# Designing a minibinder against a pyridoxamine 5'-phosphate oxidase domain protein

The target is a pyridoxamine 5'-phosphate oxidase N-terminal domain-containing protein from the Terrabacteria group.

Target sequence: MSRRDQIRMTDEEIRAFLEEQRTLQVATIDHDGYPHLVAMWYVLINDEIAFWTYAKSQKAVNLRRDPRLTCLVEAGQRYDELRGVQVKGKAVMSDDPATVLHLGEAIWERYTGPLNENTRSMVEAQATKRVAIFVKPVEITSWDHRKLGGAY

Starting binder: GVEELIEAVKKFKKSRSDEDAERVMFLISKLFIEGKVDVEEARRITKGADNELIDKLIEFLAQ

Predicted complex (target, then binder):
């Protein structure tokens, strides 16, 4: 068994890790071929990564031109604690008002707290300038260095 | 306006009430969508308010 096989996460471990972590690193392809890299908040929709962003942002412009993106979620300070999930995928973008709103509400609830009448109205206002991005996986790579050391 | 947000923050710092925090959040959201304040200005104006939900709103707006 290779080290890569030994440290690979199961599907259940990947889902749990993505539900636990809070920051998504998103790389998109700029017009000159350099990666554009930003940190984003995200949610899981049907076990797939989703986020929203300003419709006029650089990442949204990049994804309209080329839908390929790479996402990374990682944790750990020391080598023996490193964990990560990398998703190579293609973006499916939606500007449908209901879709964008529902995604914004999910992000609010995950990161800030329960919605009420006031905060729902705030999310509704913000949704008018945003697009929803759904990441369709092409290849998922994962590692959990806590599995190093053999017998477990 | 921005002056109204500044006064709402001063009031909240004094009262620490939920209602005053909600007023600050409402004004931030409104001024942000109107293009009258950005994330940096919102952080500057709310510096010292020490309220987790206000801070989370501003980070949400940056998304």
């Amino acid at each position: 068994m290779s080290r890569r096989d030994q440290i690979r996460m199961t599907d259940e471990e990947i889902r749990a890790f993505l539900e636990e972590q809070r920051t998504l690193q998103v790389a998109t392809i700029d017009h000159d071929g350099y990666p554009h890299l930003v940190a984003m908040w995200y949610v899981l929709i049907n076990d797939e990564i989703a986020f929203w962003t300003y419709a006029k942002s650089q990442k949204a412009v990049n994804l309209r031109r080329d839908p390929r993106l790479t996402c990374l979620v990682e944790a750990g300070q020391r080598y023996d604690e490193l964990r990560g999930v990398q998703v190579k995928g293609k973006a499916v973008m939606s500007d449908d008002p209901a879709t964008v709103l529902h995604l914004g509400e999910a992000i609010w609830e995950r990161y800030t707290g329960p919605l009420n009448e006031n905060t729902r109205s705030m999310v509704e206002a913000q949704a008018t300038k945003r697009v929803a991005i759904f990441v369709k996986p092409v290849e998922i790579t994962s590692w959990d260095h806590r599995k190093l050391g053999g017998a477990y | 306006g921005v002056e109204e947000l500044i006064e709402a923050v001063k009031k909240f710092k004094k009262s620490r009430s939920d209602e005053d925090a909600e007023r600050v959040m409402f004004l931030i959201s409104k001024l942000f969508i109107e293009g009258k304040v950005d994330v940096e200005e919102a952080r500057r104006i709310t510096k010292g308010a020490d309220n987790e939900l206000i801070d989370k709103l501003i980070e949400f707006l940056a998304q």

All structures and binding outcomes here are computed predictions, and none has been measured in an experiment.

## Where binder helices 2 and 4 meet the target

The starting binder is the first template, meaning the best design so far, on which a variant is built and against which it is judged. Ser29Ala removes a hydroxyl from binder helix 2, where the serine rests against target Met122 and hydrogen-bonds to Gln126. Computed binding goes down. Alanine keeps the Met122 contact but loses the hydrogen bond, which probably accounts for the loss.

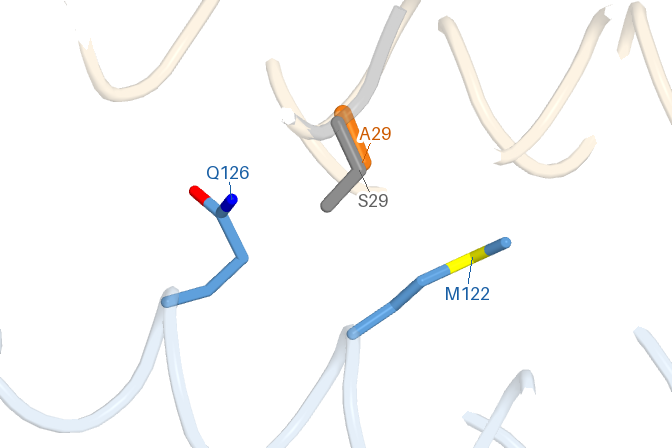
Ser29Ala beside target Met122 and Gln126, with the old side chain in gray, the new one in orange and target residues in blue. Only one of the repeated predictions is pictured each time, with dashes for its possible hydrogen bonds; some don't hold up in repeat predictions, and the text doesn't count them.

On binder helix 4, Lys56Glu reverses the charge of a residue that lies against target Thr112. The predicted loss is large. The binder can no longer be placed reliably, so there are no new contacts to interpret. The lysine's positive charge or its long aliphatic stem may be needed here.

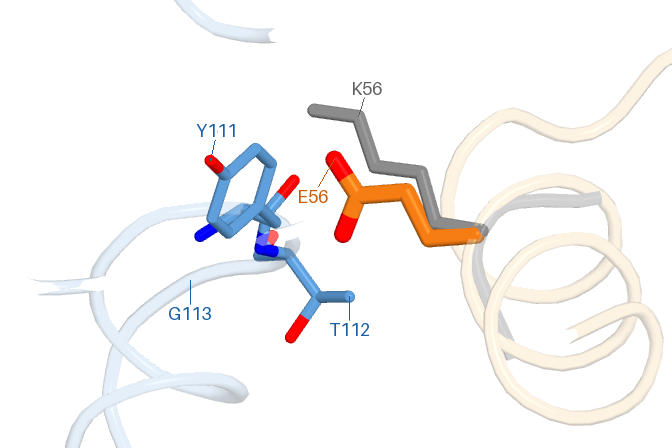
Lys56Glu, overlaid on the template's pose, near target Tyr111, Thr112 and Gly113.

Ile33Leu moves a side-chain branch in helix 2. The isoleucine touches target Ala125, Gln126 and Lys129 and makes a backbone hydrogen bond to Lys129. Predicted binding is improved, and this variant becomes the template. Leucine keeps these interactions except the contact with Gln126. The gain may come from a more comfortable shape or from leucine's greater preference for helices.

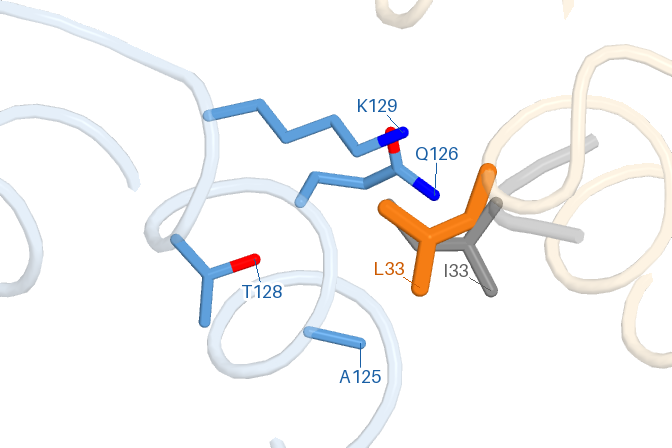
Ile33Leu among target Ala125, Gln126, Thr128 and Lys129.

Ser29His introduces a ring where the template's serine touches target Met122 and bonds to Gln126 through both side chain and backbone. Predicted affinity is much lower. Histidine retains the Met122 contact and a side-chain hydrogen bond, but the backbone bond disappears. Binder Phe32 now reaches Gln126, while binder Leu33 loses its hold on target Lys129. The ring probably needs more room than the site offers and shifts the helix.

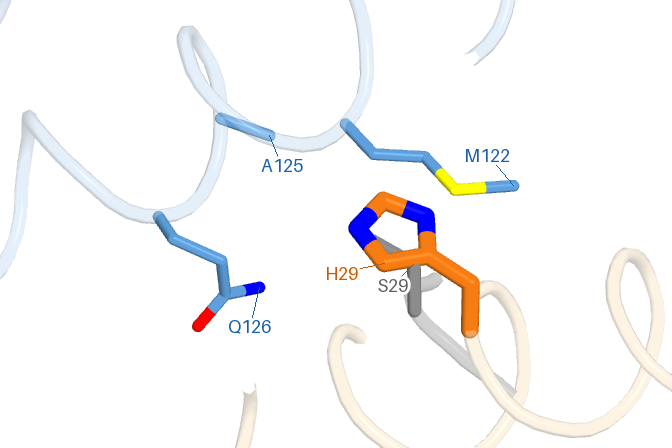
Ser29His with target Met122, Ala125 and Gln126.

Phe60Leu shrinks a helix 4 residue that sits among target Trp41, Trp52, Ile107, Trp108 and Val123. The result is a predicted loss. Leucine still touches the tryptophans and adds packing and a backbone bond with target Arg130, but it misses Ile107 and Val123. Binder Glu22, Leu53 and Lys56 gain contacts, whereas Ser29 and Leu33 lose backbone bonds and Leu57 leaves target Met122. The aromatic ring seems to fill this hydrophobic pocket in a way that also keeps helix 2 seated.

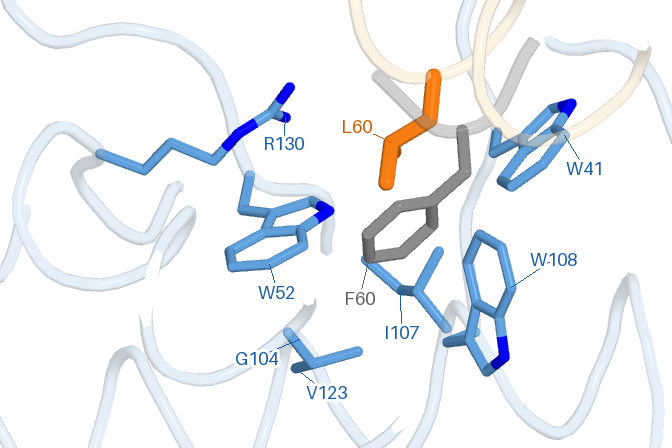
Phe60Leu among target Trp41, Trp52, Ile107, Trp108, Val123 and Arg130.

## The patches around target Lys129 and Thr112

Leu33Val shortens the binder side chain that lies against target Ala125 and Lys129. Predicted binding is reduced. Valine keeps Ala125 and the backbone bond to Lys129 but no longer packs against that lysine, and binder Phe60 picks up target Gln126. Valine is probably too short, and it shares with isoleucine a branch close to the backbone that suits helices less well.

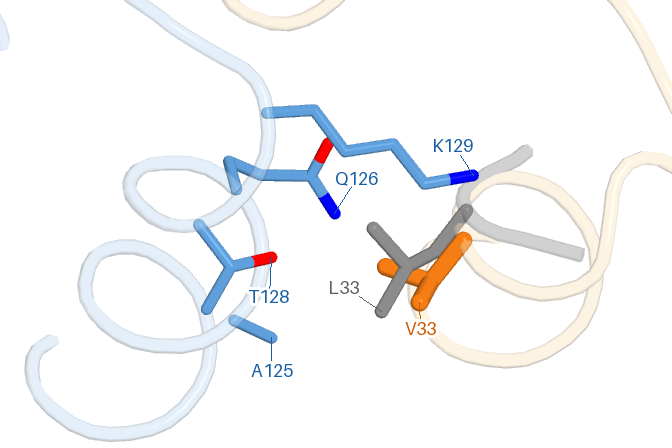
Leu33Val beside target Ala125, Gln126, Thr128 and Lys129.

In helix 4, Leu53Phe enlarges a residue that only grazes target Trp108 and Thr112. Computed binding goes down. The phenylalanine finds no lasting contact with the target, so the added bulk brings no added interface. The contacts do not show why it does worse than leucine.

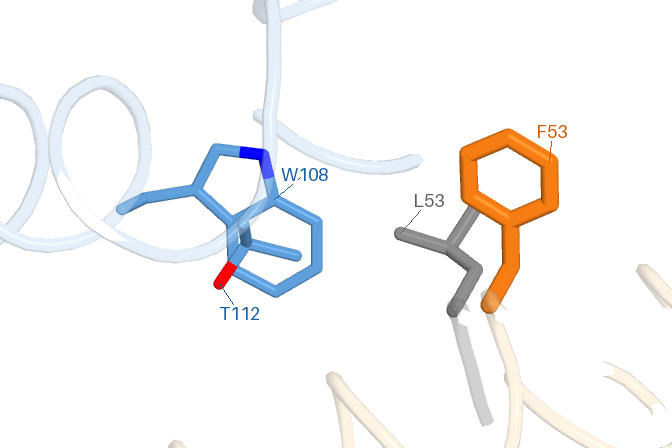
Leu53Phe near target Trp108 and Thr112.

Leu33Tyr puts an aromatic ring in place of the leucine that meets target Ala125 and Lys129. This brings a large predicted loss. Tyrosine touches the same residues and keeps the backbone bond to Lys129, so the contacts alone offer no explanation. A large, rigid ring with a polar tip may fit this surface poorly.

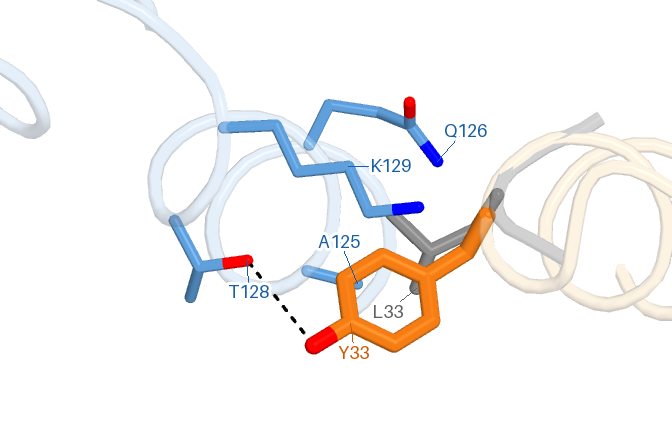
Leu33Tyr beside target Ala125, Gln126, Thr128 and Lys129.

## The binder's C-terminus at target Trp41

Gln63Asn removes a methylene from the binder's terminal residue, which leans on target Trp41 and hydrogen-bonds to its backbone. Predicted affinity is far lower. Asparagine preserves both interactions and adds a backbone bond to target Arg130, yet binder Ser29 loses its side-chain bond to target Gln126. One reading is that the shorter amide reaches its partner only by pulling the binder out of position elsewhere.

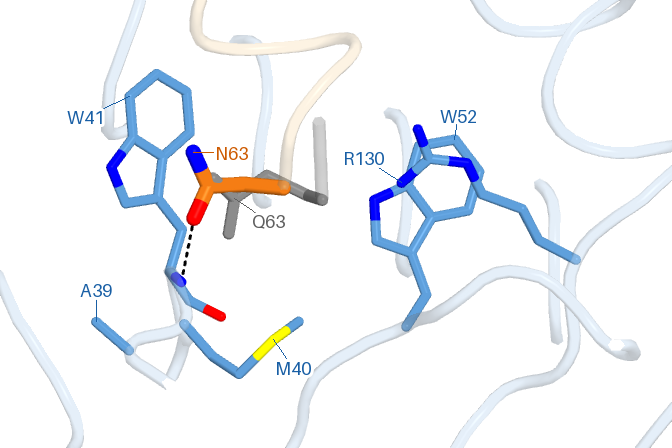
Gln63Asn with target Ala39, Met40, Trp41, Trp52 and Arg130.

Gln63Arg replaces the same glutamine, bonded to the backbone of target Trp41, with a longer, positively charged residue. Computed binding goes down sharply, and no dependable bound arrangement emerges. Together with the asparagine variant, this suggests that the site favors a neutral amide of glutamine's length.

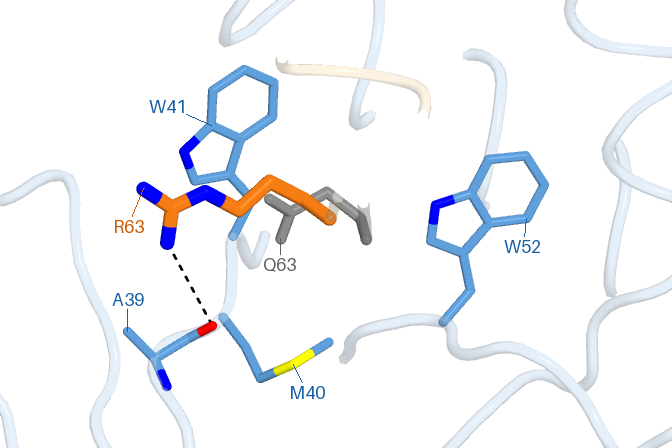
Gln63Arg near target Ala39, Met40, Trp41 and Trp52.

## Along the target helix from Met122 to Lys129

Leu33Met offers target Ala125 and Lys129 a flexible, unbranched chain in place of the leucine they touch. Predicted binding is reduced. Methionine keeps leucine's interactions and also reaches target Gln126, as isoleucine does, so touching more residues is no guarantee of a gain. Leucine's compact shape appears to fit best of those tried, and it stays in the template.

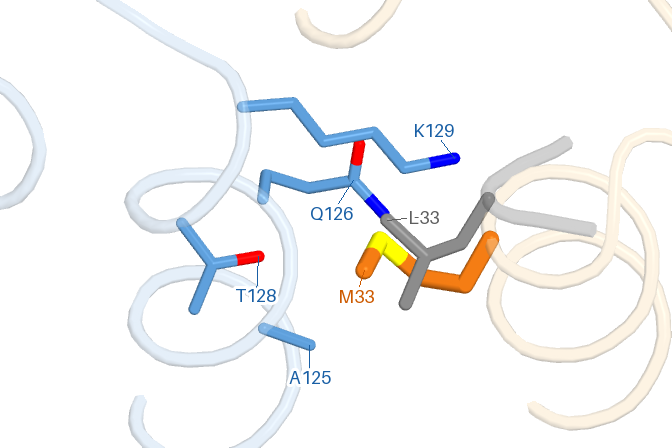
Leu33Met among target Ala125, Gln126, Thr128 and Lys129.

Ser29Gln lengthens the polar binder residue that touches target Met122 and hydrogen-bonds to Gln126. The variant shows a predicted loss. Glutamine reproduces all of serine's interactions, leaving the cause unclear. Read alongside alanine and histidine, it suggests that the position needs both a hydrogen-bonding group and a small size.

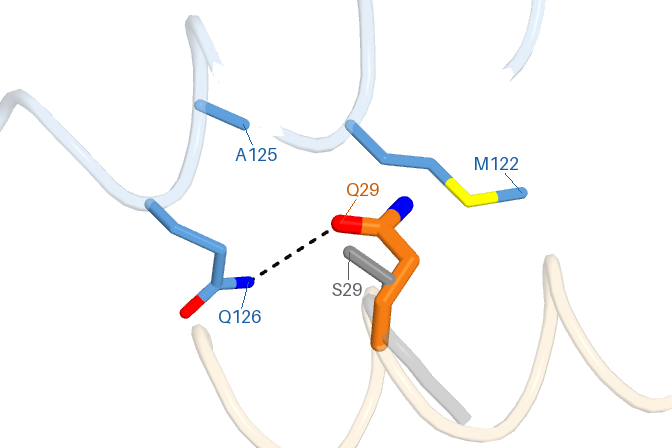
Ser29Gln with target Met122, Ala125 and Gln126.

## The surface around target Trp108, Asn118 and Met122

Leu57Asp places a carboxylate on helix 4, where leucine nestles against target Trp108 and Met122. Predicted binding is greatly reduced, and the binder's position on the target becomes uncertain. Burying a charge against nonpolar side chains strips it of water without supplying a partner, which is the likely cost here.

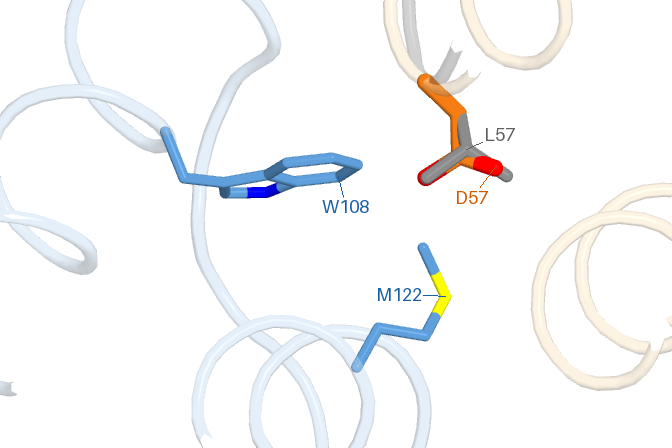
Leu57Asp near target Trp108 and Met122.

Phe26Leu trims a helix 2 residue whose ring has no consistent contact with the target. Computed binding goes up, and Leu26 joins Leu33 in the template. The leucine settles against target Asn118 and Met122, and binder Leu53 now rests on target Thr112. A smaller aliphatic chain can apparently enter a space that the rigid ring cannot use.

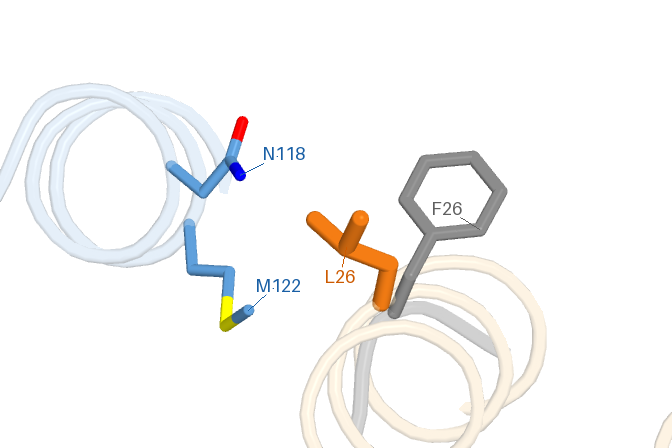
Phe26Leu beside target Asn118 and Met122.

Leu53Lys puts a charged residue in place of the leucine now touching target Thr112. Predicted binding is essentially unchanged, and the template keeps leucine. Lysine makes no persistent target contact, and binder Leu61 loses a backbone bond to target Tyr54. The Thr112 contact therefore seems to contribute little, although the earlier phenylalanine variant shows that not every replacement is tolerated.

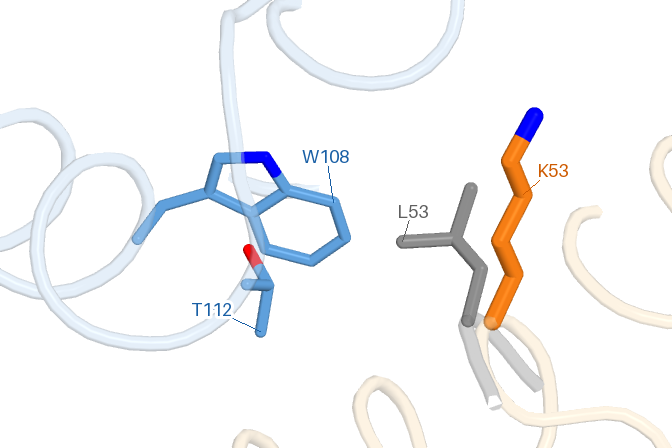
Leu53Lys near target Trp108 and Thr112.

Leu57Ile swaps the leucine against target Trp108 and Met122 for its isomer. Predicted affinity stays about level, so the mutation is not carried forward. Isoleucine holds the same partners while its neighbors rearrange. Binder Leu53 moves from target Thr112 to Trp108, Lys56 bonds to the backbone of target Tyr111, and Phe60 reaches Met122. Meanwhile binder Met25 and Leu26 lose Trp108 and Met122, respectively. These changes may roughly cancel, and the contrast with aspartate suggests that hydrophobicity matters more here than branching.

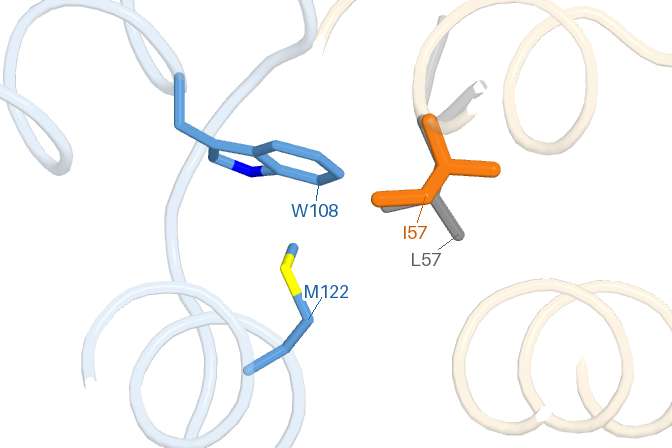
Leu57Ile with target Trp108 and Met122.

Glu22Ile removes the charge from a helix 2 residue that both touches and hydrogen-bonds to target Asn118. Computed binding hardly moves, and glutamate remains in the template. Isoleucine keeps the packing without the hydrogen bond. That bond may be worth little because water competes for it, or nonpolar contact may make up the difference.

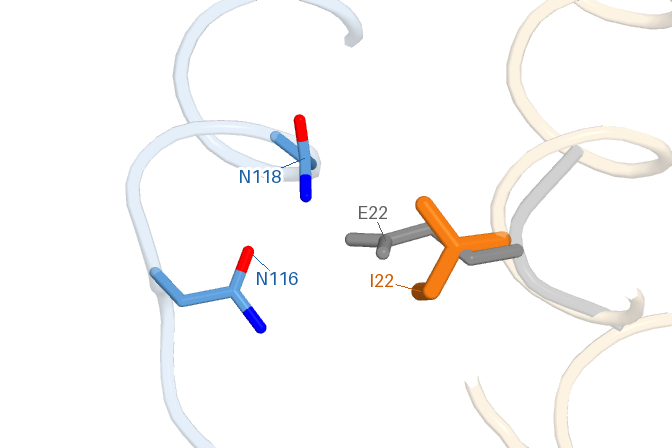
Glu22Ile beside target Asn116 and Asn118.

Leu26Met gives a longer, unbranched side chain to the binder position lying against target Asn118 and Met122. The outcome is a predicted gain, and Met26 enters the template. Methionine touches the same residues, while target Met122 gains a contact with binder Phe60 and loses one with binder Met25. The progression from phenylalanine through leucine to methionine suggests that a flexible nonpolar chain adapts best to this surface.

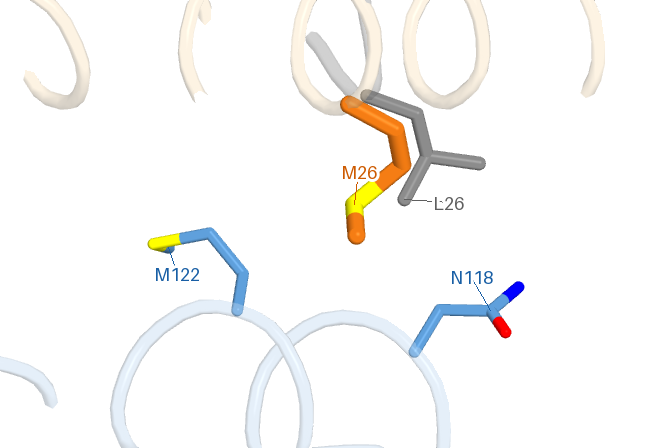
Leu26Met beside target Asn118 and Met122.

## The whole interface

The best design carries Phe26Met and Ile33Leu relative to the start. Its predicted affinity is much higher than the starting binder's, and its interface is modelled with confidence.

Final binder: GVEELIEAVKKFKKSRSDEDAERVMMLISKLFLEGKVDVEEARRITKGADNELIDKLIEFLAQ

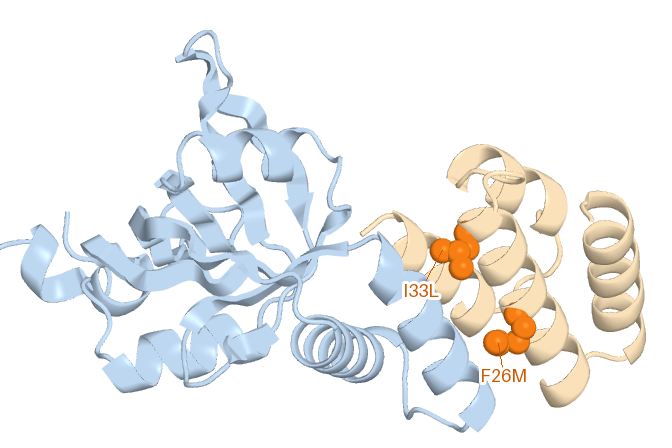
The final complex, with the target in pale blue, the binder in pale orange and the changed side chains, Met26 and Leu33, as orange spheres.

On binder helix 4, the predictions favor a hydrophobic anchor: aromatic Phe60 in the pocket formed by target Trp41, Trp52, Ile107, Trp108, Met122 and Val123, with leucine or isoleucine beside it at 57. They also favor keeping Lys56 against target Thr112 and the terminal Gln63 bonded to the backbone of target Trp41.

On helix 2, they favor flexible methionine at 26 against target Asn118 and Met122, small polar serine at 29 for Gln126, and leucine at 33 against Ala125 and Lys129. Binder positions 22 and 53 allow some latitude, accepting isoleucine and lysine, respectively. Binder Met25, Phe32, Glu59 and Leu61 also meet the target, but their preferences are untested.

The changes to avoid most, by these predictions, are acidic residues at binder positions 56 and 57, bulky rings at 29 and 33, and asparagine or arginine at 63. Smaller predicted losses follow from shrinking Phe60 to leucine, enlarging Leu53 to phenylalanine, or departing even modestly from serine at 29 or leucine at 33.